# Mutating an antibody Fv against a Solobacterium helix-turn-helix regulator

This site on a helix-turn-helix transcriptional regulator from Solobacterium mixes acidic and basic side chains with small hydrophobic patches and exposed backbone. A binder must satisfy opposite charges at close range while replacing the hydrogen bonds that water makes to the surface. Structures and outcomes here are computed, so every verdict rests on a prediction and none on a measured affinity.

Target sequence: MINENLKQICLKRGISAYRLSKLANIPISVAAKIIRGEVKNPRIDSVIKMADALDVSLDELVGRKRN

Starting Fv: VH: QVQLVQSGAEVKKPGSSVKVSCKASGGTFSDYRFSWVRQAPGQGLEWMGWIGLLLGSTNYAQKFQGRVIITADESSNTAYMELNSLKSEDTAVYYCAKVLRLIYRGGDYTPVHAFDIWGQGTMVTVSS VL: DIVLTQTPLSLPVSLGDQASISCRSSQSLLEFLANSRRHWYLQKPGQSPKLLIYKVSNRFSGVPDRFSGSGSGTDFTLKISRVEAEDLGVYFCSQTDFNHRTTFGAGTKLELK

Co-folded model of the target and the binder:
Amino acid sequence: MINENLKQICLKRGISAYRLSKLANIPISVAAKIIRGEVKNPRIDSVIKMADALDVSLDELVGRKRN
Amino acid sequence: QVQLVQSGAEVKKPGSSVKVSCKASGGTFSDYRFSWVRQAPGQGLEWMGWIGLLLGSTNYAQKFQGRVIITADESSNTAYMELNSLKSEDTAVYYCAKVLRLIYRGGDYTPVHAFDIWGQGTMVTVSS
Amino acid sequence: DIVLTQTPLSLPVSLGDQASISCRSSQSLLEFLANSRRHWYLQKPGQSPKLLIYKVSNRFSGVPDRFSGSGSGTDFTLKISRVEAEDLGVYFCSQTDFNHRTTFGAGTKLELK
Repeated sequence: MINENLKQICLKRGISAYRLSKLANIPISVAAKIIRGEVKNPRIDSVIKMADALDVSLDELVGRKRN
Repeated sequence: QVQLVQSGAEVKKPGSSVKVSCKASGGTFSDYRFSWVRQAPGQGLEWMGWIGLLLGSTNYAQKFQGRVIITADESSNTAYMELNSLKSEDTAVYYCAKVLRLIYRGGDYTPVHAFDIWGQGTMVTVSS
Repeated sequence: DIVLTQTPLSLPVSLGDQASISCRSSQSLLEFLANSRRHWYLQKPGQSPKLLIYKVSNRFSGVPDRFSGSGSGTDFTLKISRVEAEDLGVYFCSQTDFNHRTTFGAGTKLELK
């Protein structure tokens, strides 16, 4: 879920997992594992840092839509 | 430098709608997040919502949910805010504003979720 | 929703005075999250708001060094070391949430005694 959204956003931005880790100020291994879907419950602070670096809302990143 | 130029002042009757435009120049329109912020006469700033052009998404303040529609037209580099079912308390100056981006060598950027460029404001008067 | 309580609402000064404006957030955040989301704006009479301080303590381009910002816990503060005539106007604090929804404080009018 989050990993799929991260991949699509990074693709649209042309940003590698390495660049995302630098922009978000998180370890490259953390970013890569989350993007690859190897972390079931990623830490909320890592997710927020990535969302901020990508200029997307937390809801956009986790795929929430409310009607 | 990025500039935001808004449409002119409008006078509206209660129950009608208004659509304010905000034309951006001097940057890559599709990378921006724009917010709409209003200010009633003599009052403070009130955030209404944003549109994020990267994903084509919107978010509205709960107070305006169901009455506000924020859109954009990439071909004209223009964002729009439509407010429906106008009331006298909607009389305000309406601003568009963009999110600050810290730009690094090589074209990379990091957004800062603060508003660095504001439009000149559009006065909307709702009178019976 | 986040509530920002800005104090004072009116701040009469003489030119050359120090000025201090406080903002208290209803939202408790870890320091690094809080510092990334809290900002200050100045609106001079008849003008659009202008960004003054971003991320608690960073002066925006062109802002004089007599302006400084700091924060601790739920509180963040704007200080002006020596007020000049061009500093008069209304100061707004702001905070964004994780969906980039923005809350503004009610404003502080900095005005001559």

Binder residues are marked HC (heavy chain) or LC (light chain), and unmarked residues belong to the target. Numbering is sequential along each chain. The starting Fv is the first working design, and each round modifies and is compared with the best design so far.

## Round 1: HC R33K and HC W50Y

The binder bearing HC R33K and HC W50Y is predicted to bind about as well as the working design, which stays unchanged. In CDR-H1, HC Arg33 forms salt bridges with Asp55 and Glu60 and hydrogen-bonds to the Asp55 backbone, whereas lysine only grazes Asp52 and Asp55. In CDR-H2, tyrosine trades the packing of HC Trp50 on Ser57 for packing and a hydrogen bond with Asp55.

The pose shifts, bringing LC His100 against Asp55 and taking HC Tyr109 away from Arg13. The new contacts may offset the lost ones.

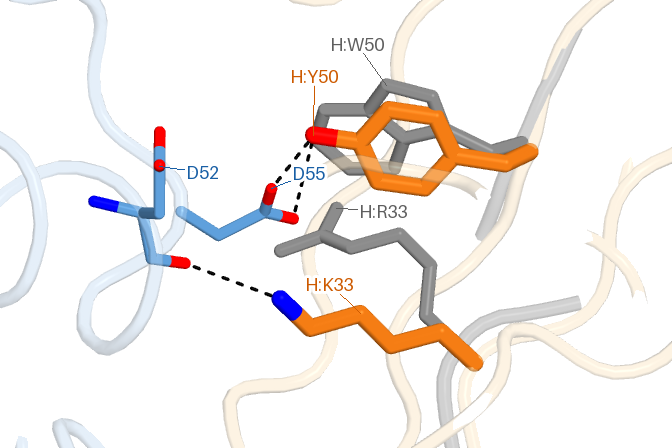
HC R33K and HC W50Y near Asp52 and Asp55, with the old binder laid onto the new pose, old side chains in gray, new ones in orange and target residues in blue. Dashes in these pictures mark polar contacts in a single prediction; the discussion ignores those that don't recur across predictions.

## Round 2: HC H113R and LC N99F

The bottom line on HC H113R with LC N99F is improved predicted binding, and both mutations enter the working design. In CDR-H3, HC His113 packs on Asp55, while the longer, positively charged arginine forms a salt bridge with Asp52. In CDR-L3, phenylalanine gives up the hydrogen bonds of LC Asn99 to Asp59 and the Leu58 backbone, and packs against those residues instead.

The pose shifts, so that HC Asn59 gains a hydrogen bond to Asp59 and HC Asp108 loses its salt bridge with Arg19. Charge pairing and hydrophobic burial could both help, but their shares cannot be separated.

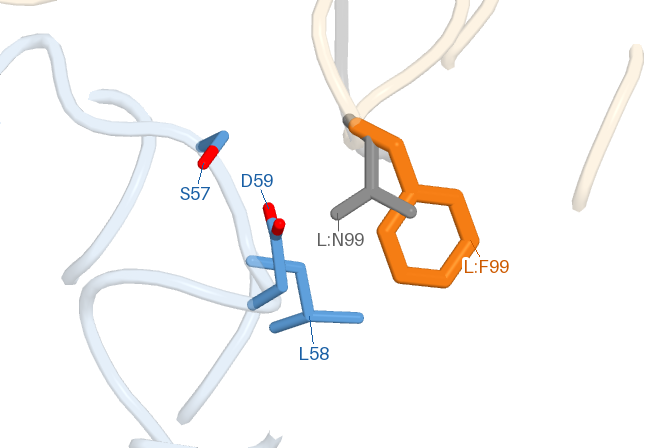
LC N99F beside Ser57, Leu58 and Asp59.

## Round 3: HC R113Y

In our computational screen, HC R113Y is predicted to weaken binding sharply, and arginine stays. Neutral tyrosine cannot reproduce the salt bridge with Asp52, and the variant has no reliable pose. Since histidine also occupies this position in a less favored design, a long cationic side chain appears to suit it better than a ring.

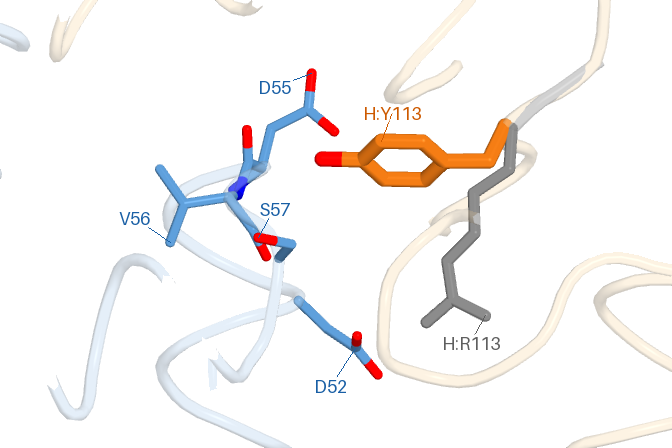
HC R113Y, laid onto the earlier design's pose, with Asp52, Asp55, Val56 and Ser57.

## Round 4: HC D108N

The binder bearing HC D108N is predicted to bind far worse than the working design and is set aside. HC Asp108, in CDR-H3, now only brushes Leu23, and asparagine makes no lasting contact. Elsewhere, HC Arg101 packs on Arg13 and HC Asn59 loses its hydrogen bond to Asp59. These small changes do not explain so large a loss.

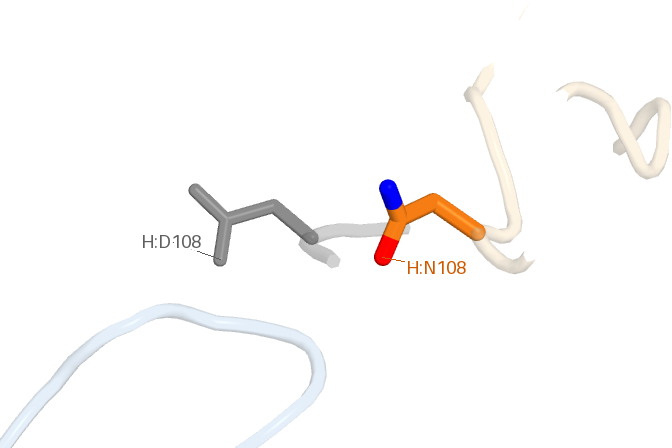
HC D108N, with the old binder laid onto the new pose and no target residue near enough to draw.

## Round 5: HC L102Q and HC I103S

For HC L102Q with HC I103S, the bottom line is improved predicted binding, and the pair is carried forward. Neither original CDR-H3 residue holds a steady contact. HC Gln102 hydrogen-bonds to the Asp52 backbone, packs on Asp55 and bonds to that aspartate through its own backbone. HC Ser103 remains out of contact.

Nearby, HC Tyr104 gains packing on Leu23 and a hydrogen bond to the Ala53 backbone, while HC Leu55 leaves Lys12. Polar residues may seat the loop better against this polar stretch, although either mutation could be responsible.

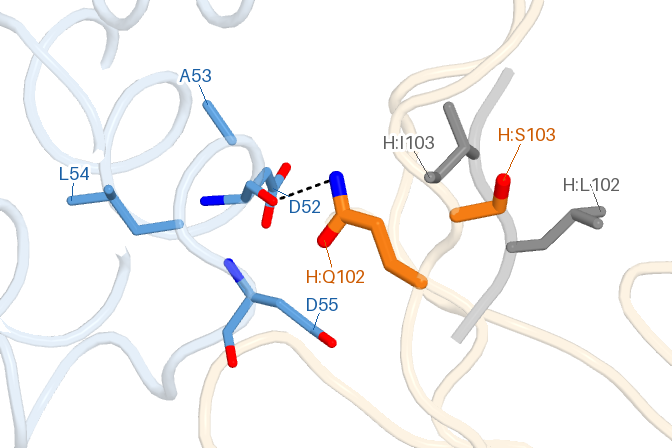
HC L102Q and HC I103S with Asp52, Ala53, Leu54 and Asp55.

## Round 6: HC W50H

The computation predicts much weaker binding for HC W50H, so tryptophan is retained. HC Trp50 packs on Ser57 and Glu60, and with histidine no dependable pose emerges. The small imidazole probably covers too little surface. Tyrosine, tolerated alongside HC R33K in round 1, is closer to tryptophan in size.

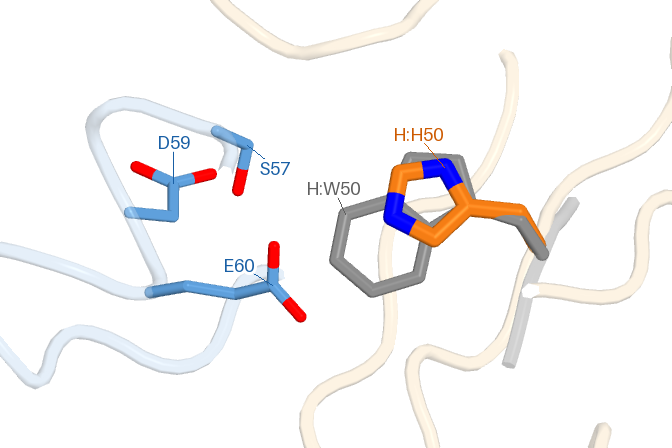
HC W50H near Ser57, Asp59 and Glu60.

## Round 7: HC L54P and LC F98L

The binder bearing HC L54P and LC F98L is expected to bind far less well than the working design, and both mutations are dropped. HC Leu54, in CDR-H2, packs on Ile9, Lys12 and Arg13 and makes a backbone hydrogen bond to Lys12. Proline keeps only the Lys12 packing. In CDR-L3, leucine preserves the packing of LC Phe98 on Ile48 and Leu58, as well as its backbone-to-backbone bond with Leu58.

Hydrogen bonds from HC Ser57 to Glu60 and from HC Gln102 to Asp55 also disappear. The short, rigid proline is the likelier cause, but a cost from the smaller LC side chain cannot be excluded.

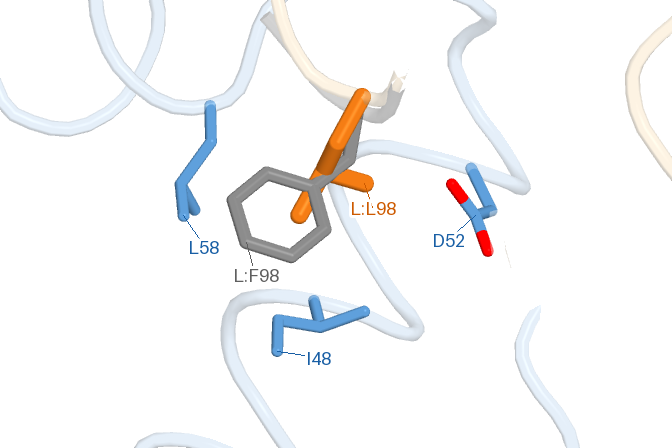
LC F98L with Ile48, Asp52 and Leu58.

## Round 8: HC L100M

The bottom line on HC L100M is stronger predicted binding, and methionine joins the working design. HC Leu100, in CDR-H3, has no steady target contact, and methionine just reaches Asp55. The contacts do not account for the gain, though a flexible, unbranched side chain might help the loop settle.

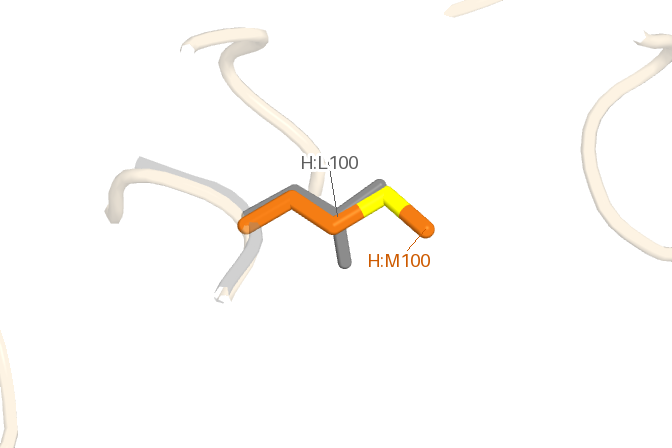
HC L100M, with no target residue near enough to draw.

## Round 9: HC R33S

In the screen, HC R33S is predicted to weaken binding greatly and is not kept. Serine has neither the reach nor the charge to maintain the salt bridge of HC Arg33 with Glu60, and the pose becomes uncertain. Lysine in round 1 also loses this bridge, but it keeps the charge and comes with HC W50Y. Positive charge near this acidic patch may therefore matter more than the particular pairing.

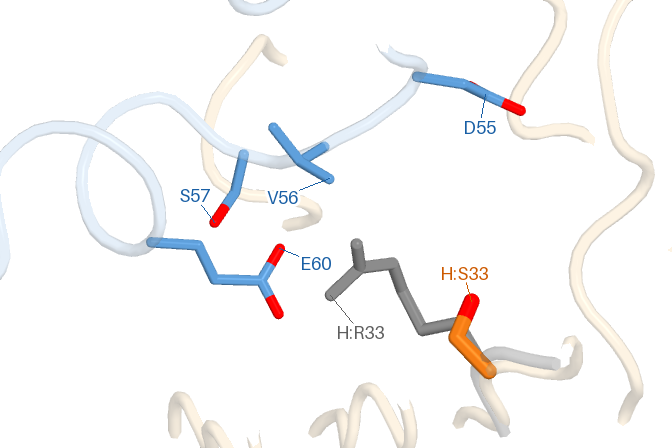
HC R33S, laid onto the earlier design's pose, with Asp55, Val56, Ser57 and Glu60.

## Round 10: HC S57N and LC F99I

The binder bearing HC S57N and LC F99I is predicted to bind much more poorly, leaving the working design as it is. HC Ser57, in CDR-H2, hydrogen-bonds to and packs on Glu60, while LC Phe99 rests on Leu58 and Asp59. The variant cannot be placed reliably. Asparagine may crowd Glu60, or isoleucine may fit poorly where the flat ring lies.

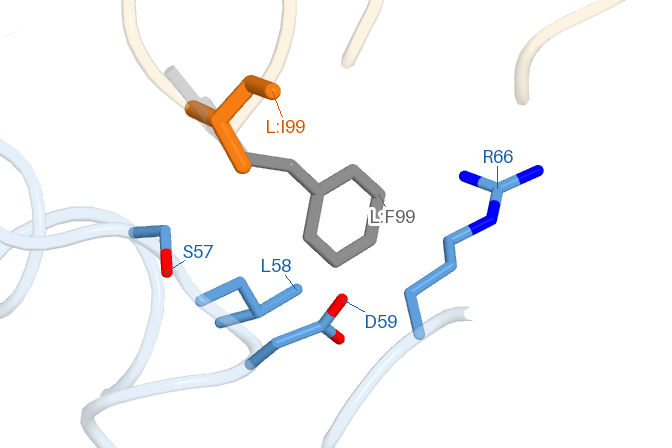
LC F99I with Ser57, Leu58, Asp59 and Arg66.

## Round 11: HC D31K and HC Y104M

For HC D31K with HC Y104M, the bottom line is far poorer predicted binding, and neither is adopted. HC Asp31, in CDR-H1, forms a salt bridge with Arg13, while lysine reverses the charge and makes no steady contact. Methionine only skims Ala53, losing both the packing of HC Tyr104 on Leu23 and its hydrogen bond to the Ala53 backbone. Either loss could contribute.

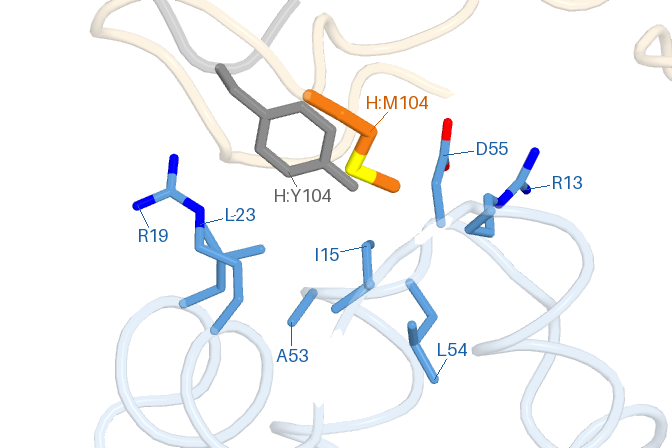
HC Y104M with Arg13, Arg19, Leu23 and Ala53 among the surrounding target residues.

## Round 12: HC R33W and LC H100E

The screen predicts that HC R33W with LC H100E weakens binding severely, so the pair is discarded. Tryptophan removes the charge that pairs HC Arg33 with Glu60. Glutamate replaces LC His100, which packs on Val56 and Ser57 from CDR-L3. No reliable pose results. Both mutations make the binder more negative opposite an acidic surface, a plausible shared cause.

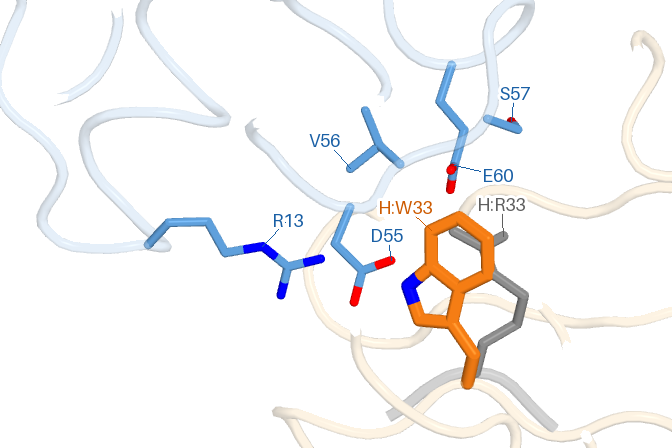
HC R33W, laid onto the earlier design's pose, with Arg13, Asp55, Val56, Ser57 and Glu60.

## Round 13: HC D31T and LC N35M

The binder bearing HC D31T and LC N35M is modelled as binding far worse than the working design and is not carried forward. Threonine makes only glancing contact with Arg13, in place of the HC Asp31 salt bridge. In CDR-L1, methionine exchanges the hydrogen bond of LC Asn35 to Asp52 for packing on Ile48. The added packing seems insufficient to repay the polar losses, whose separate costs are unknown.

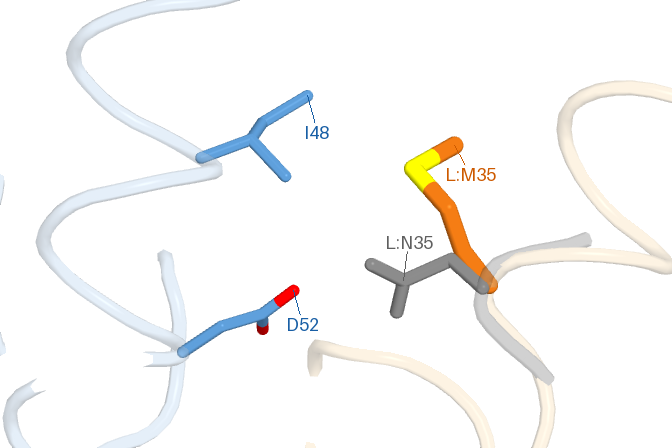
LC N35M near Ile48 and Asp52.

## Round 14: HC R101K and HC P111L

The bottom line on HC R101K with HC P111L is a large predicted loss of binding, and both original CDR-H3 residues stay. HC Arg101 forms a salt bridge with Asp55 and packs on Arg13 despite their like charges, while HC Pro111 packs on Asp52. The variant's pose is unresolved. Lysine lacks the flat guanidinium group that can stack on another arginine, and leucine removes a backbone constraint, so either could unsettle the loop.

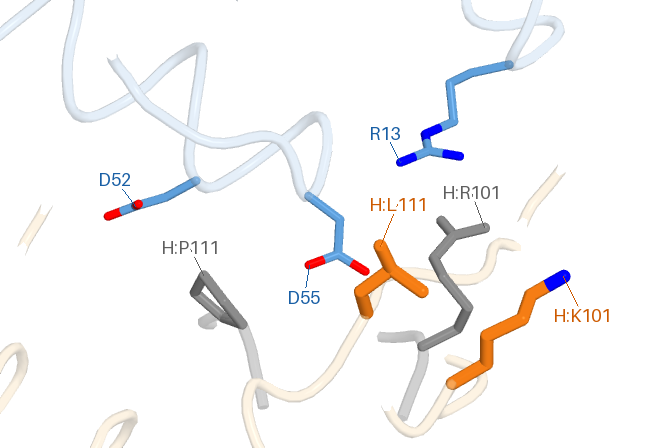
HC R101K and HC P111L, laid onto the earlier design's pose, with Arg13, Asp52 and Asp55.

## Round 15: HC N59G and HC Y104R

Computation predicts much weaker binding for HC N59G with HC Y104R, and the working design stands. Glycine removes the CDR-H2 hydrogen bond from HC Asn59 to Asp59. Arginine still packs on Leu23, but loses the tyrosine's bond to the Ala53 backbone and brings positive charge close to Arg19.

The HC Asp31 salt bridge with Arg13, the LC Asn35 bond to Asp52 and the LC His100 packing on Val56 also go. Repulsion and lost hydrogen bonds may together loosen the wider interface.

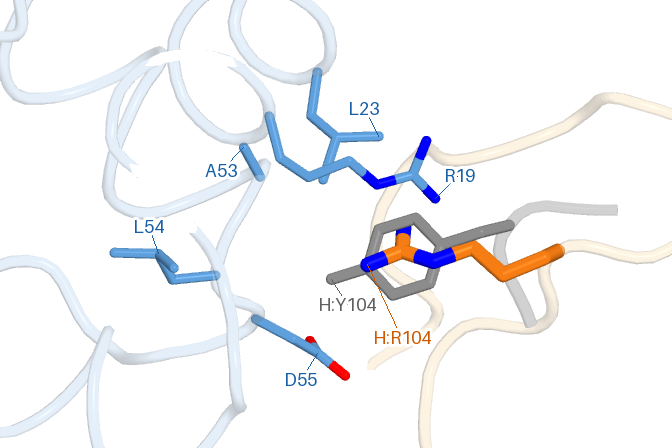
HC N59G's companion mutation, HC Y104R, with Arg19, Leu23, Ala53, Leu54 and Asp55.

## Round 16: LC F99V

The binder bearing LC F99V is predicted to bind far worse than the working design, so phenylalanine remains. The ring packs on Leu58 and Asp59, and with valine there is no trustworthy pose. Hydrophobicity alone appears insufficient. Valine and isoleucine both branch next to the backbone, which may suit this position less well than the planar ends of phenylalanine or the original asparagine.

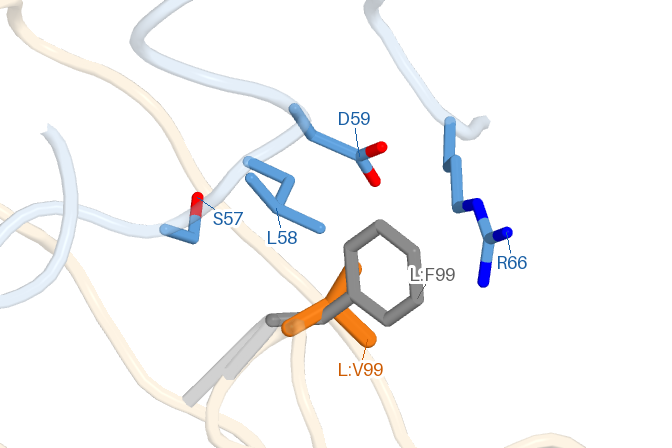
LC F99V with Ser57, Leu58, Asp59 and Arg66.

## The final design

The best design is the one formed in round 8, carrying HC L100M, HC L102Q, HC I103S, HC H113R and LC N99F. It is predicted to bind far better than the starting Fv, and its interface is modelled with confidence.

Final Fv: VH: QVQLVQSGAEVKKPGSSVKVSCKASGGTFSDYRFSWVRQAPGQGLEWMGWIGLLLGSTNYAQKFQGRVIITADESSNTAYMELNSLKSEDTAVYYCAKVMRQSYRGGDYTPVRAFDIWGQGTMVTVSS VL: DIVLTQTPLSLPVSLGDQASISCRSSQSLLEFLANSRRHWYLQKPGQSPKLLIYKVSNRFSGVPDRFSGSGSGTDFTLKISRVEAEDLGVYFCSQTDFFHRTTFGAGTKLELK

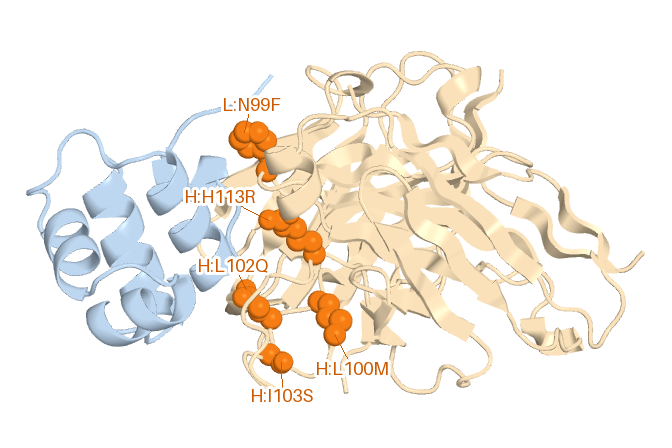
The whole final complex, with the target in pale blue, the binder in pale orange and side chains that differ from the start as orange spheres.

## What this target wants from a binder

The predictions favor charges matched to each patch. On the acidic surface, HC Arg113 pairs with Asp52, HC Arg33 with Glu60 and HC Arg101 with Asp55, while HC Asp31 meets the basic Arg13. Neutral polar residues add hydrogen bonds: HC Ser57 to Glu60, HC Asn59 to Asp59, LC Asn35 to Asp52 and HC Gln102, through its backbone, to Asp55.

Large rings are favored for packing, with HC Trp50 on Ser57 and Glu60, LC Phe99 on Leu58 and Asp59, and HC Tyr104 on Leu23, where it also bonds to the Ala53 backbone. HC Leu54 covers Lys12 and Arg13, and LC Phe98 covers Ile48 and Leu58. HC Met100 and HC Asp108 are preferred for reasons the contacts leave open.

Single mutations argue against serine at HC 33, tyrosine at HC 113, histidine at HC 50, asparagine at HC 108 and valine at LC 99. Paired mutations, less conclusively, argue against proline at HC 54, negative charge at LC 100 and positive charge facing Arg13 from HC 31 or Arg19 from HC 104.